# A helical minibinder on the surface of CGI121

The surface covered by the binder was formed mainly by helices of CGI121, an EKC/KEOPS complex subunit from Agaricomycetes, with loops along its edges. All structures and effects described here came from computation, and none was measured in an experiment.

Target sequence: METFTFPQFSRERSTVHAALFTNVSNAGALRKRIIDAAGMEGEAGERERDAVNFAFIDARLITSRLHLQTAIYHAILAESQNSLRTRTVHSEVLWMLNPTNNITEALRRYGVSDKTASVIVVSMDGATSDKMAAAVTGALSPFGALDTVTDWAAVKKYHKLNGEAGIEKGGRTAVDRVVVSIVAMKNVMS

Starting binder, 63 residues: MTESQKRDARVFQRFFEKWGGKNLMSGIRKFIRGDGEGDEAYEEFLEALRAILRLLRQTDADF

This is the structural model for those sequences.
Amino acid sequence: METFTFPQFSRERSTVHAALFTNVSNAGALRKRIIDAAGMEGEAGERERDAVNFAFIDARLITSRLHLQTAIYHAILAESQNSLRTRTVHSEVLWMLNPTNNITEALRRYGVSDKTASVIVVSMDGATSDKMAAAVTGALSPFGALDTVTDWAAVKKYHKLNGEAGIEKGGRTAVDRVVVSIVAMKNVMS
Amino acid sequence: MTESQKRDARVFQRFFEKWGGKNLMSGIRKFIRGDGEGDEAYEEFLEALRAILRLLRQTDADF
């Protein structure tokens, strides 16, 4: 499990936890649970929303720890400025990662689908690894596994990097540097 | 936060205040290609980008 520290934010948002799960077998059920929780009424609905109150990110689209950290930083910043584009700070991470301003596209691309086999779970509410593992059925893996999980072709496609000579020369390191830079400047580009 | 971190945060925030809501894809393309030399708007973009990335790496290093 990874921990990100942001001393520039309030105590409630200065420590963020992230876990990479591989060989995920419940992606379809998890997706349905997230959708159902959003519409569920009463105290049962509140408990269900709390049980899935994380960012669930398709790990194939994350290039590095810094890539994810940068998106988290900007989601918290947007929350602190009362300028969220989405409903929660967790869904805002997904929006920050996508290079366009289309919220539905960001959730579709970076969220969990029925076929998702590798998921990053992000908690800004101090959740333990046990609580994350209760939501996702898979193998907790070190972030070094991104070397084999990341779909670099999909990342290049979504960021329109195909055909750029500097990207072809610089390989994965160049792709990572550019996508981190796009996310870092997302608030300005929006 | 250290004084260096405060300085970087101010640089990024001033850039955001000046340029927020603008489409900066031309700056990203210049960054990829390395052909933005002499463009004042690009140099401001680059300074802000360096500031935010330094800030993020410093907060990550405290584990």
């Amino acid at each position: 499990m990874e921990t990100f520290t942001f001393p520039q934010f309030s105590r409630e948002r200065s420590t963020v936890h992230a876990a990479l799960f591989t060989n995920v077998s419940n992606a379809g059920a998890l997706r349905k649970r997230i959708i159902d929780a959003a519409g569920m009424e009463g105290e049962a609905g509140e408990r269900e929303r709390d049980a899935v109150n994380f960012a669930f990110i398709d790990a194939r689209l994350i290039t590095s720890r810094l890539h994810l950290q940068t998106a988290i930083y900007h989601a918290i910043l947007a929350e602190s400025q009362n300028s969220l584009r989405t409903r929660t700070v967790h869904s805002e991470v997904l929006w920050m990662l996508n290079p366009t301003n289309n919220i539905t596209e960001a959730l579709r691309r970076y969220g969990v689908s029925d076929k998702t086999a590798s998921v990053i779970v992000v908690s800004m509410d101090g959740a333990t690894s046990d609580k994350m593992a209760a939501a996702v059925t898979g193998a907790l893996s070190p972030f070094g596994a991104l070397d084999t999980v990341t779909d670099w072709a999909a990342v290049k496609k979504y960021h329109k990097l195909n055909g750029e000579a500097g990207i072809e020369k610089g390989g994965r390191t160049a792709v990572d540097r550019v996508v981190v830079s796009i996310v870092a400047m997302k608030n300005v580009m929006s | 936060m250290t004084e260096s971190q405060k300085r970087d945060a101010r640089v990024f925030q001033r850039f955001f205040e000046k340029w927020g809501g603008k489409n900066l894809m031309s700056g990203i393309r210049k960054f990829i290609r390395g052909d933005g030399e002499g463009d004042e708007a690009y140099e401001e973009f680059l300074e802000a980008l360096r500031a935010i990335l330094r800030l993020l790496r410093q907060t990550d290093a405290d584990f």

Each design was compared with its parent, the best sequence up to that point. Residues of CGI121 are always marked as the target's, and all others belong to the binder.

## The second helix and its surroundings

The sequence containing histidine in place of Arg33 and tryptophan in place of Leu55 was predicted to bind more loosely than the start. These positions lay in the second and third helices, respectively. Neither sequence could be placed reliably on the target, so contacts offered no explanation.

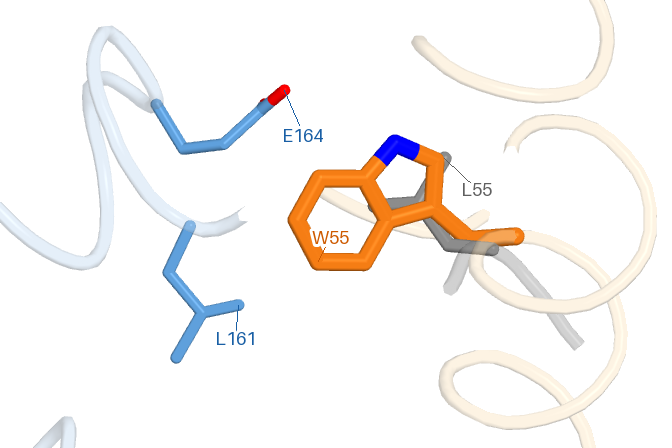
Tryptophan in place of Leu55 near target Leu161 and Glu164, with the parent overlaid on the new pose, the old side chain gray, the new one orange and target residues blue. In every panel, a dashed line is a polar contact in that particular model; the text goes by what most predictions agree on, which may be fewer bonds.

Histidine in place of Ile32, in the second helix, made predicted binding weaker. The binder's position remained uncertain, so a preference for a nonpolar side chain here was only a tentative inference.

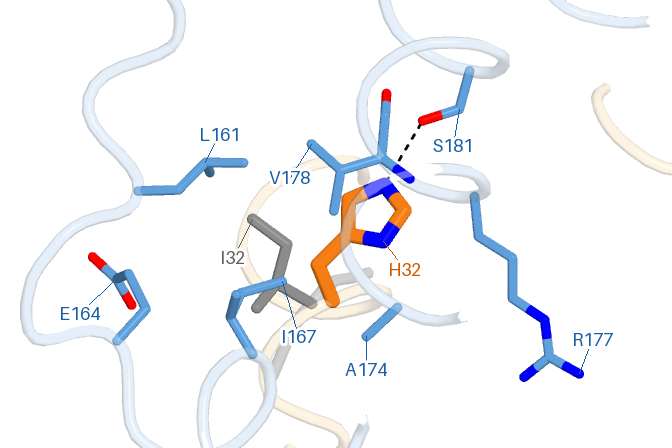
Histidine in place of Ile32, with target residues including Glu164, Ile167 and Val178.

With serine in place of Gly20, the modelled complex was about as stable as before. The substitution added a small polar side chain to the loop preceding the second helix, but no dependable binding geometry emerged, and glycine was retained.

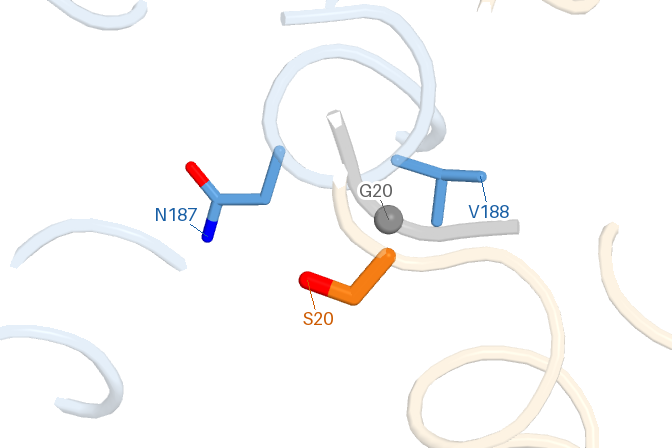
Serine in place of Gly20, with target Asn187 and Val188.

Leucine in place of Ile28, together with serine in place of Ile32, weakened the computed interaction. Again there was no trustworthy model of the contacts. Both polar replacements of Ile32 had now accompanied losses, although its neighbor on the second helix might have contributed this time. The starting sequence remained the parent.

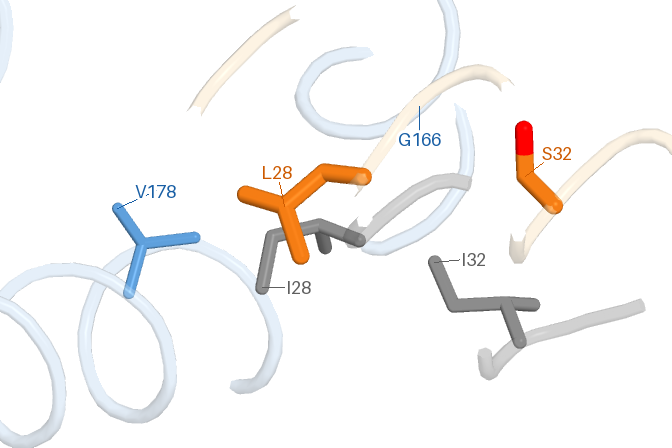
Leucine in place of Ile28 and serine in place of Ile32 near target Gly166 and Val178, with the parent overlaid on the new pose.

## The third helix and the flanking contacts

The predicted grip of the design with arginine in place of Leu49 tightened. The binder now adopted a well-defined position, in which Arg49, on the third helix, formed a hydrogen bond to target Ser181. A leucine side chain cannot make such a bond, and the gain may have outweighed repulsion from the positive charge of nearby target Arg177. This design became the parent.

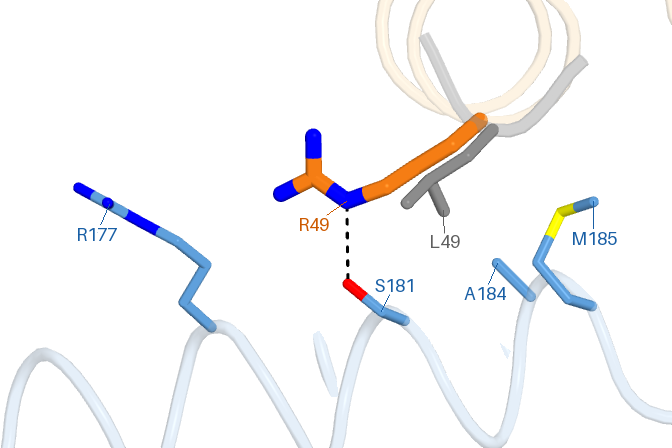
Arginine in place of Leu49, with target Arg177, Ser181, Ala184 and Met185.

The sequence containing valine in place of Gly20 and lysine in place of Arg33 was predicted to bind far more loosely. In the parent, Gly20 grazed target Val188 and Arg33 formed a salt bridge with target Glu164, whereas the variant had no reliable placement. Branched valine may have strained a loop that had tolerated serine, or lysine may have lacked the reach of arginine. Neither substitution was kept.

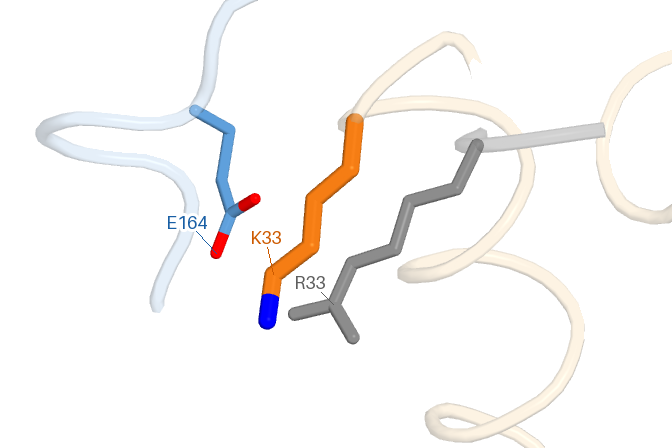
Lysine in place of Arg33, with target Glu164.

Tyrosine in place of Gly27 and valine in place of Ile52 made predicted binding stronger. On the second helix, Tyr27 lay against target Met189, where glycine had made no lasting contact. On the third, Val52 gave up isoleucine's packing with target Tyr73 and only brushed target His74 and Ala184, while Arg49 gained contact with target Met185. Covering the two methionines plausibly helped, but the substitutions were not tested separately. Both were carried forward.

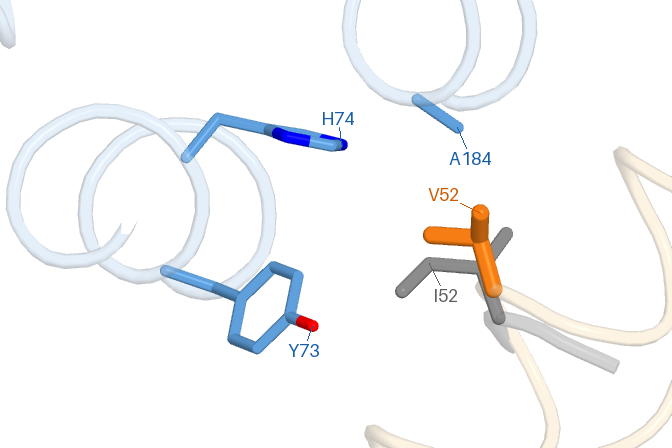
Valine in place of Ile52, with target Tyr73, His74 and Ala184.

## The chain ends and the helical face

With glutamine in place of Met1, the modelled complex held together about as well as its parent. Both side chains rested against target Gln8, suggesting that this terminal contact had little chemical preference. Methionine stayed.

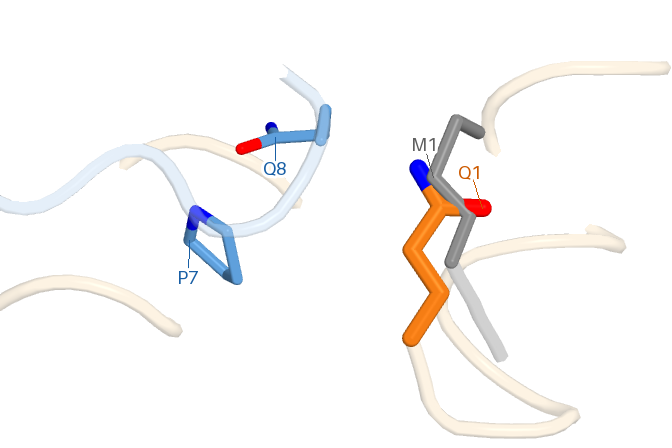
Glutamine in place of Met1, with target Pro7 and Gln8.

Serine in place of Val52, combined with tyrosine in place of Phe63, left the computed interaction essentially unchanged. Ser52 replaced valine's glancing contacts with hydrogen bonds to target His74 and the backbone of target Ala184. The terminal Tyr63 preserved packing with target Leu66, Arg177 and Val180, and added hydrogen bonds to target Asp176 and, through its own backbone, target Arg177. The Leu55 backbone also bonded to target Gln8. Polar groups must shed water to pair at an interface, a cost that may have cancelled these gains. The parent was retained.

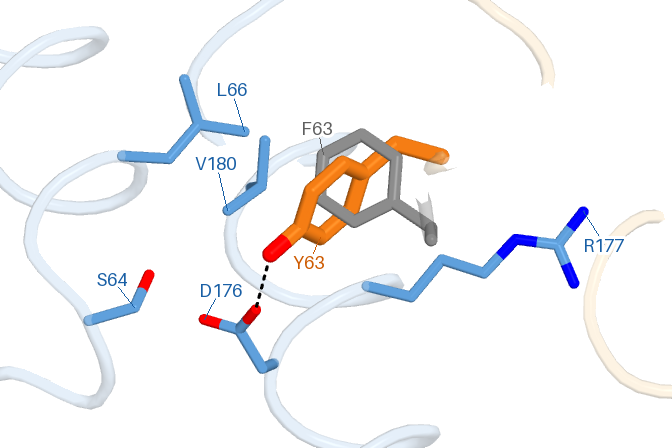
Tyrosine in place of Phe63, with target residues including Leu66, Asp176, Arg177 and Val180.

With valine in place of Leu56, the binder's predicted grip tightened. Both residues, late in the third helix, packed against target Gln69, Thr70 and Tyr73. Nearby, however, Gln58 gained packing with target Pro7 and a hydrogen bond to target Gln8. The shorter side chain perhaps let this end of the helix settle closer, and valine passed into the new parent.

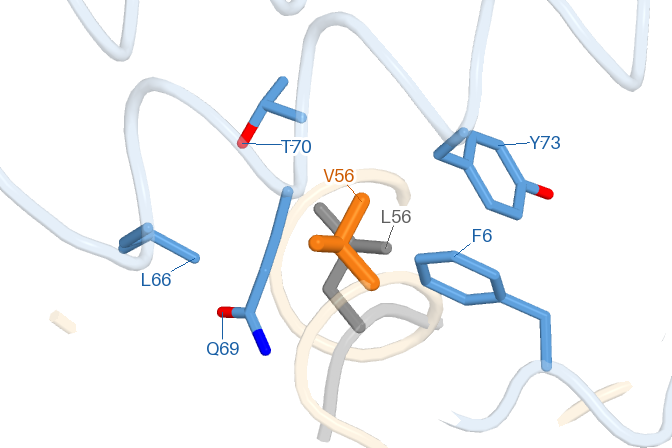
Valine in place of Leu56, with target residues including Gln69, Thr70 and Tyr73.

The sequence containing tryptophan in place of Phe31 and tyrosine in place of Arg49 was predicted to bind more loosely. The larger ring at position 31, on the second helix, still met target Arg177 but exchanged target Val178 for target Ser181, and Ile32 lost contact with target Glu164. Tyr49 packed against target Ser181, Ala184 and Met185 without reproducing arginine's hydrogen bond. Relief of charge repulsion apparently did not offset these losses, and the pair was discarded.

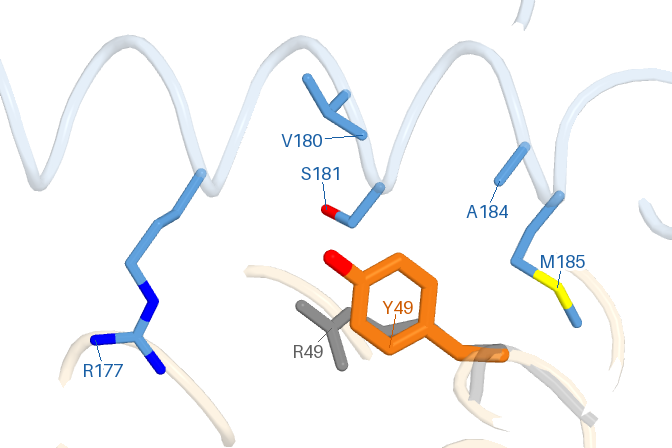
Tyrosine in place of Arg49, with target residues including Arg177, Ser181 and Met185.

## Around the target's C-terminal end

Valine in place of Phe12 and arginine in place of Phe16, both in the first helix, made predicted binding stronger. Val12 kept contact with target Val188 but relinquished target His74 and Met185. Arg16 preserved its predecessor's packing against target Val188 while forming hydrogen bonds to the backbone of target Asn187, Val188 and Ser190. Gly21 also gained a backbone-to-backbone hydrogen bond with target Met189. Carbonyl groups left unpaired at the end of a helix are good partners for arginine, which may explain the gain, although Val12 could have contributed. Both substitutions were adopted.

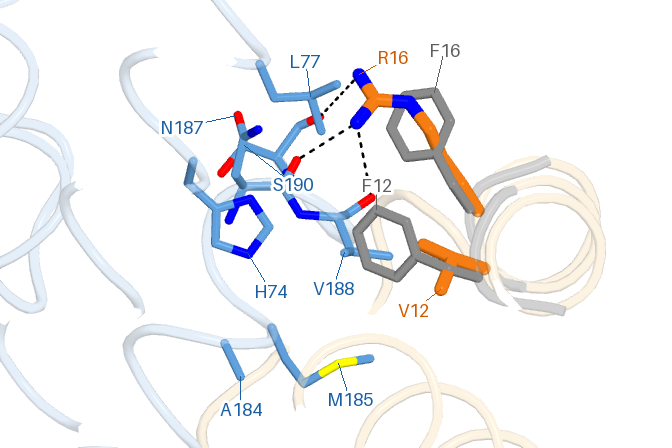
Valine in place of Phe12 and arginine in place of Phe16, with target residues including His74, Asn187, Val188 and Ser190.

Owing to asparagine in place of both Phe45 and Val56, the modelled complex weakened greatly. In the parent's third helix, Phe45 covered target Met185 and Met189, while Val56 fitted against target Gln69, Thr70 and Tyr73. The variant could no longer be positioned with confidence, probably because polar amides were poor substitutes at one or both packing sites. It was dropped.

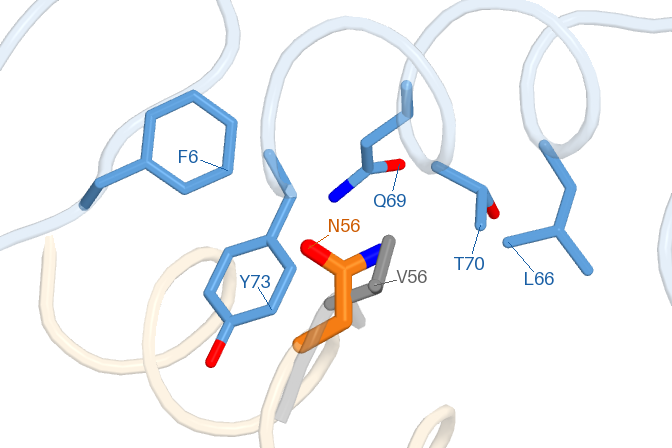
Asparagine in place of Val56, with target residues including Gln69, Thr70 and Tyr73.

Asparagine in place of Phe31, together with phenylalanine in place of Ala48, sharply weakened the computed interaction. Asn31 traded aromatic packing with target Arg177 and Val178 for a hydrogen bond to that arginine. On the third helix, Ala48 had touched only target Met185, whereas Phe48 also reached target Ala184 and Val188. Despite other new contacts, the first helix suffered: Val12 lost target Val188, Phe15 lost target Met189, and Arg16 lost its bond to target Asn187. Crowding at position 48, the missing ring at 31, or both could have been responsible, and the parent stood.

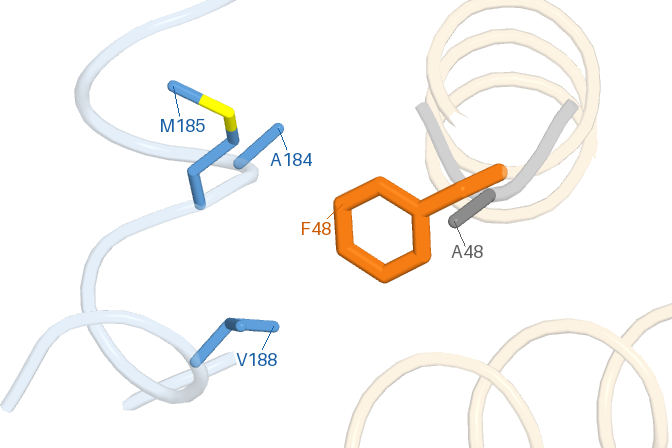
Phenylalanine in place of Ala48, with target Ala184, Met185 and Val188.

The predicted grip of the design with leucine in place of Ala48 and valine in place of Leu53 loosened greatly. Leu48 extended beyond target Met185 to target Val188, while Val53, further along the helix, only skimmed target Val180 and Ala184, against which leucine had packed. Some contacts formed elsewhere, but Val12 again lost target Val188, and Arg16 lost its bonds to target Asn187 and Val188. The recurrence suggested that bulk at position 48 displaced the first helix, though neither design isolated that effect. This pair was also set aside.

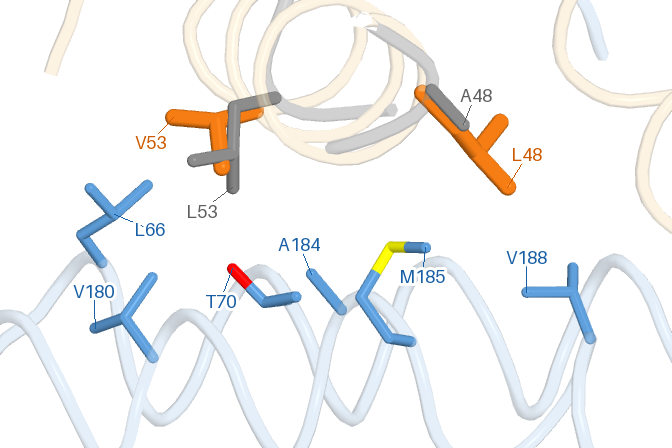
Leucine in place of Ala48 and valine in place of Leu53, with target residues including Val180, Ala184, Met185 and Val188.

The sequence containing methionine in place of Leu24 was predicted to bind about as tightly as its parent. This second-helix position kept its contacts with target Met185, Lys186 and Met189, and both it and Met25 now reached target Ile182. Either hydrophobic side chain seemed adequate, and leucine was retained.

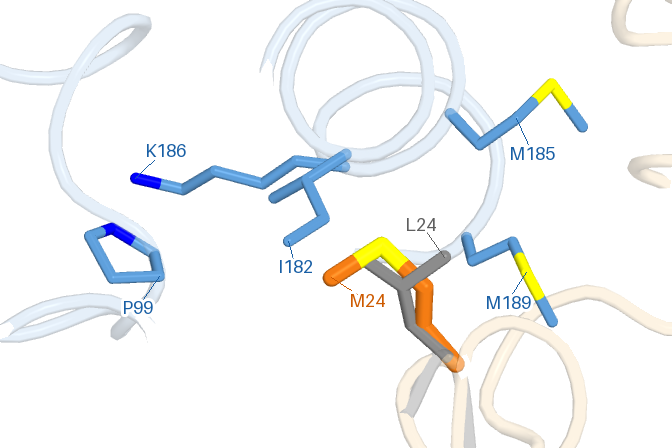
Methionine in place of Leu24, with target residues including Ile182, Met185, Lys186 and Met189.

## The interface as a whole

The best design carried Val12, Arg16, Tyr27, Arg49, Val52 and Val56. It had a confidently modelled interface and was predicted to bind far more strongly than the start.

Final sequence: MTESQKRDARVVQRFREKWGGKNLMSYIRKFIRGDGEGDEAYEEFLEARRAVLRLVRQTDADF

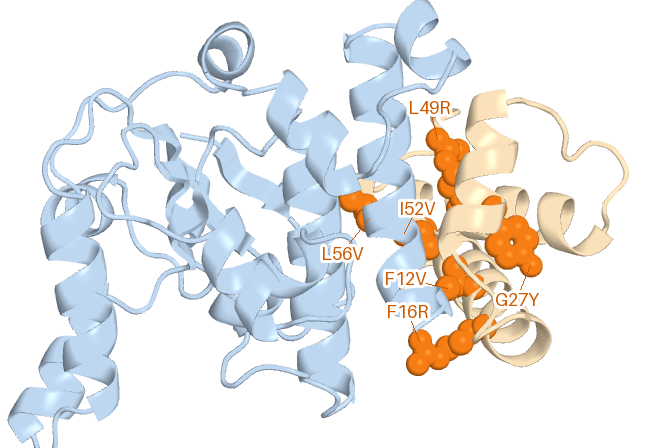
The final complex, with the target pale blue, the binder pale orange and side chains that differ from the start as orange spheres.

The predictions favored hydrophobic cover for target Met185 and Met189, supplied by Phe15, Leu24, Tyr27 and Phe45. Nonpolar packing continued with Phe31 and Ile32 at target Val178, Leu53 at target Val180 and Ala184, and a compact Val56 beside target Tyr73. Arginines supplied polar contacts, from position 16 to the target's C-terminal backbone, from 49 to target Ser181, and from 33 to target Glu164. Positions 1, 24, 52 and 63 tolerated some variation, and extra contacts alone did not ensure a gain.

The predictions disfavored designs with polar residues at positions 31, 32, 45 or 56, larger side chains at 31 or 48, a shorter one at 53, or valine in the loop at 20. Most of these cautions rested on paired substitutions, but together they pointed to a binder that kept its nonpolar contacts snug and left room for its first helix beside target Val188.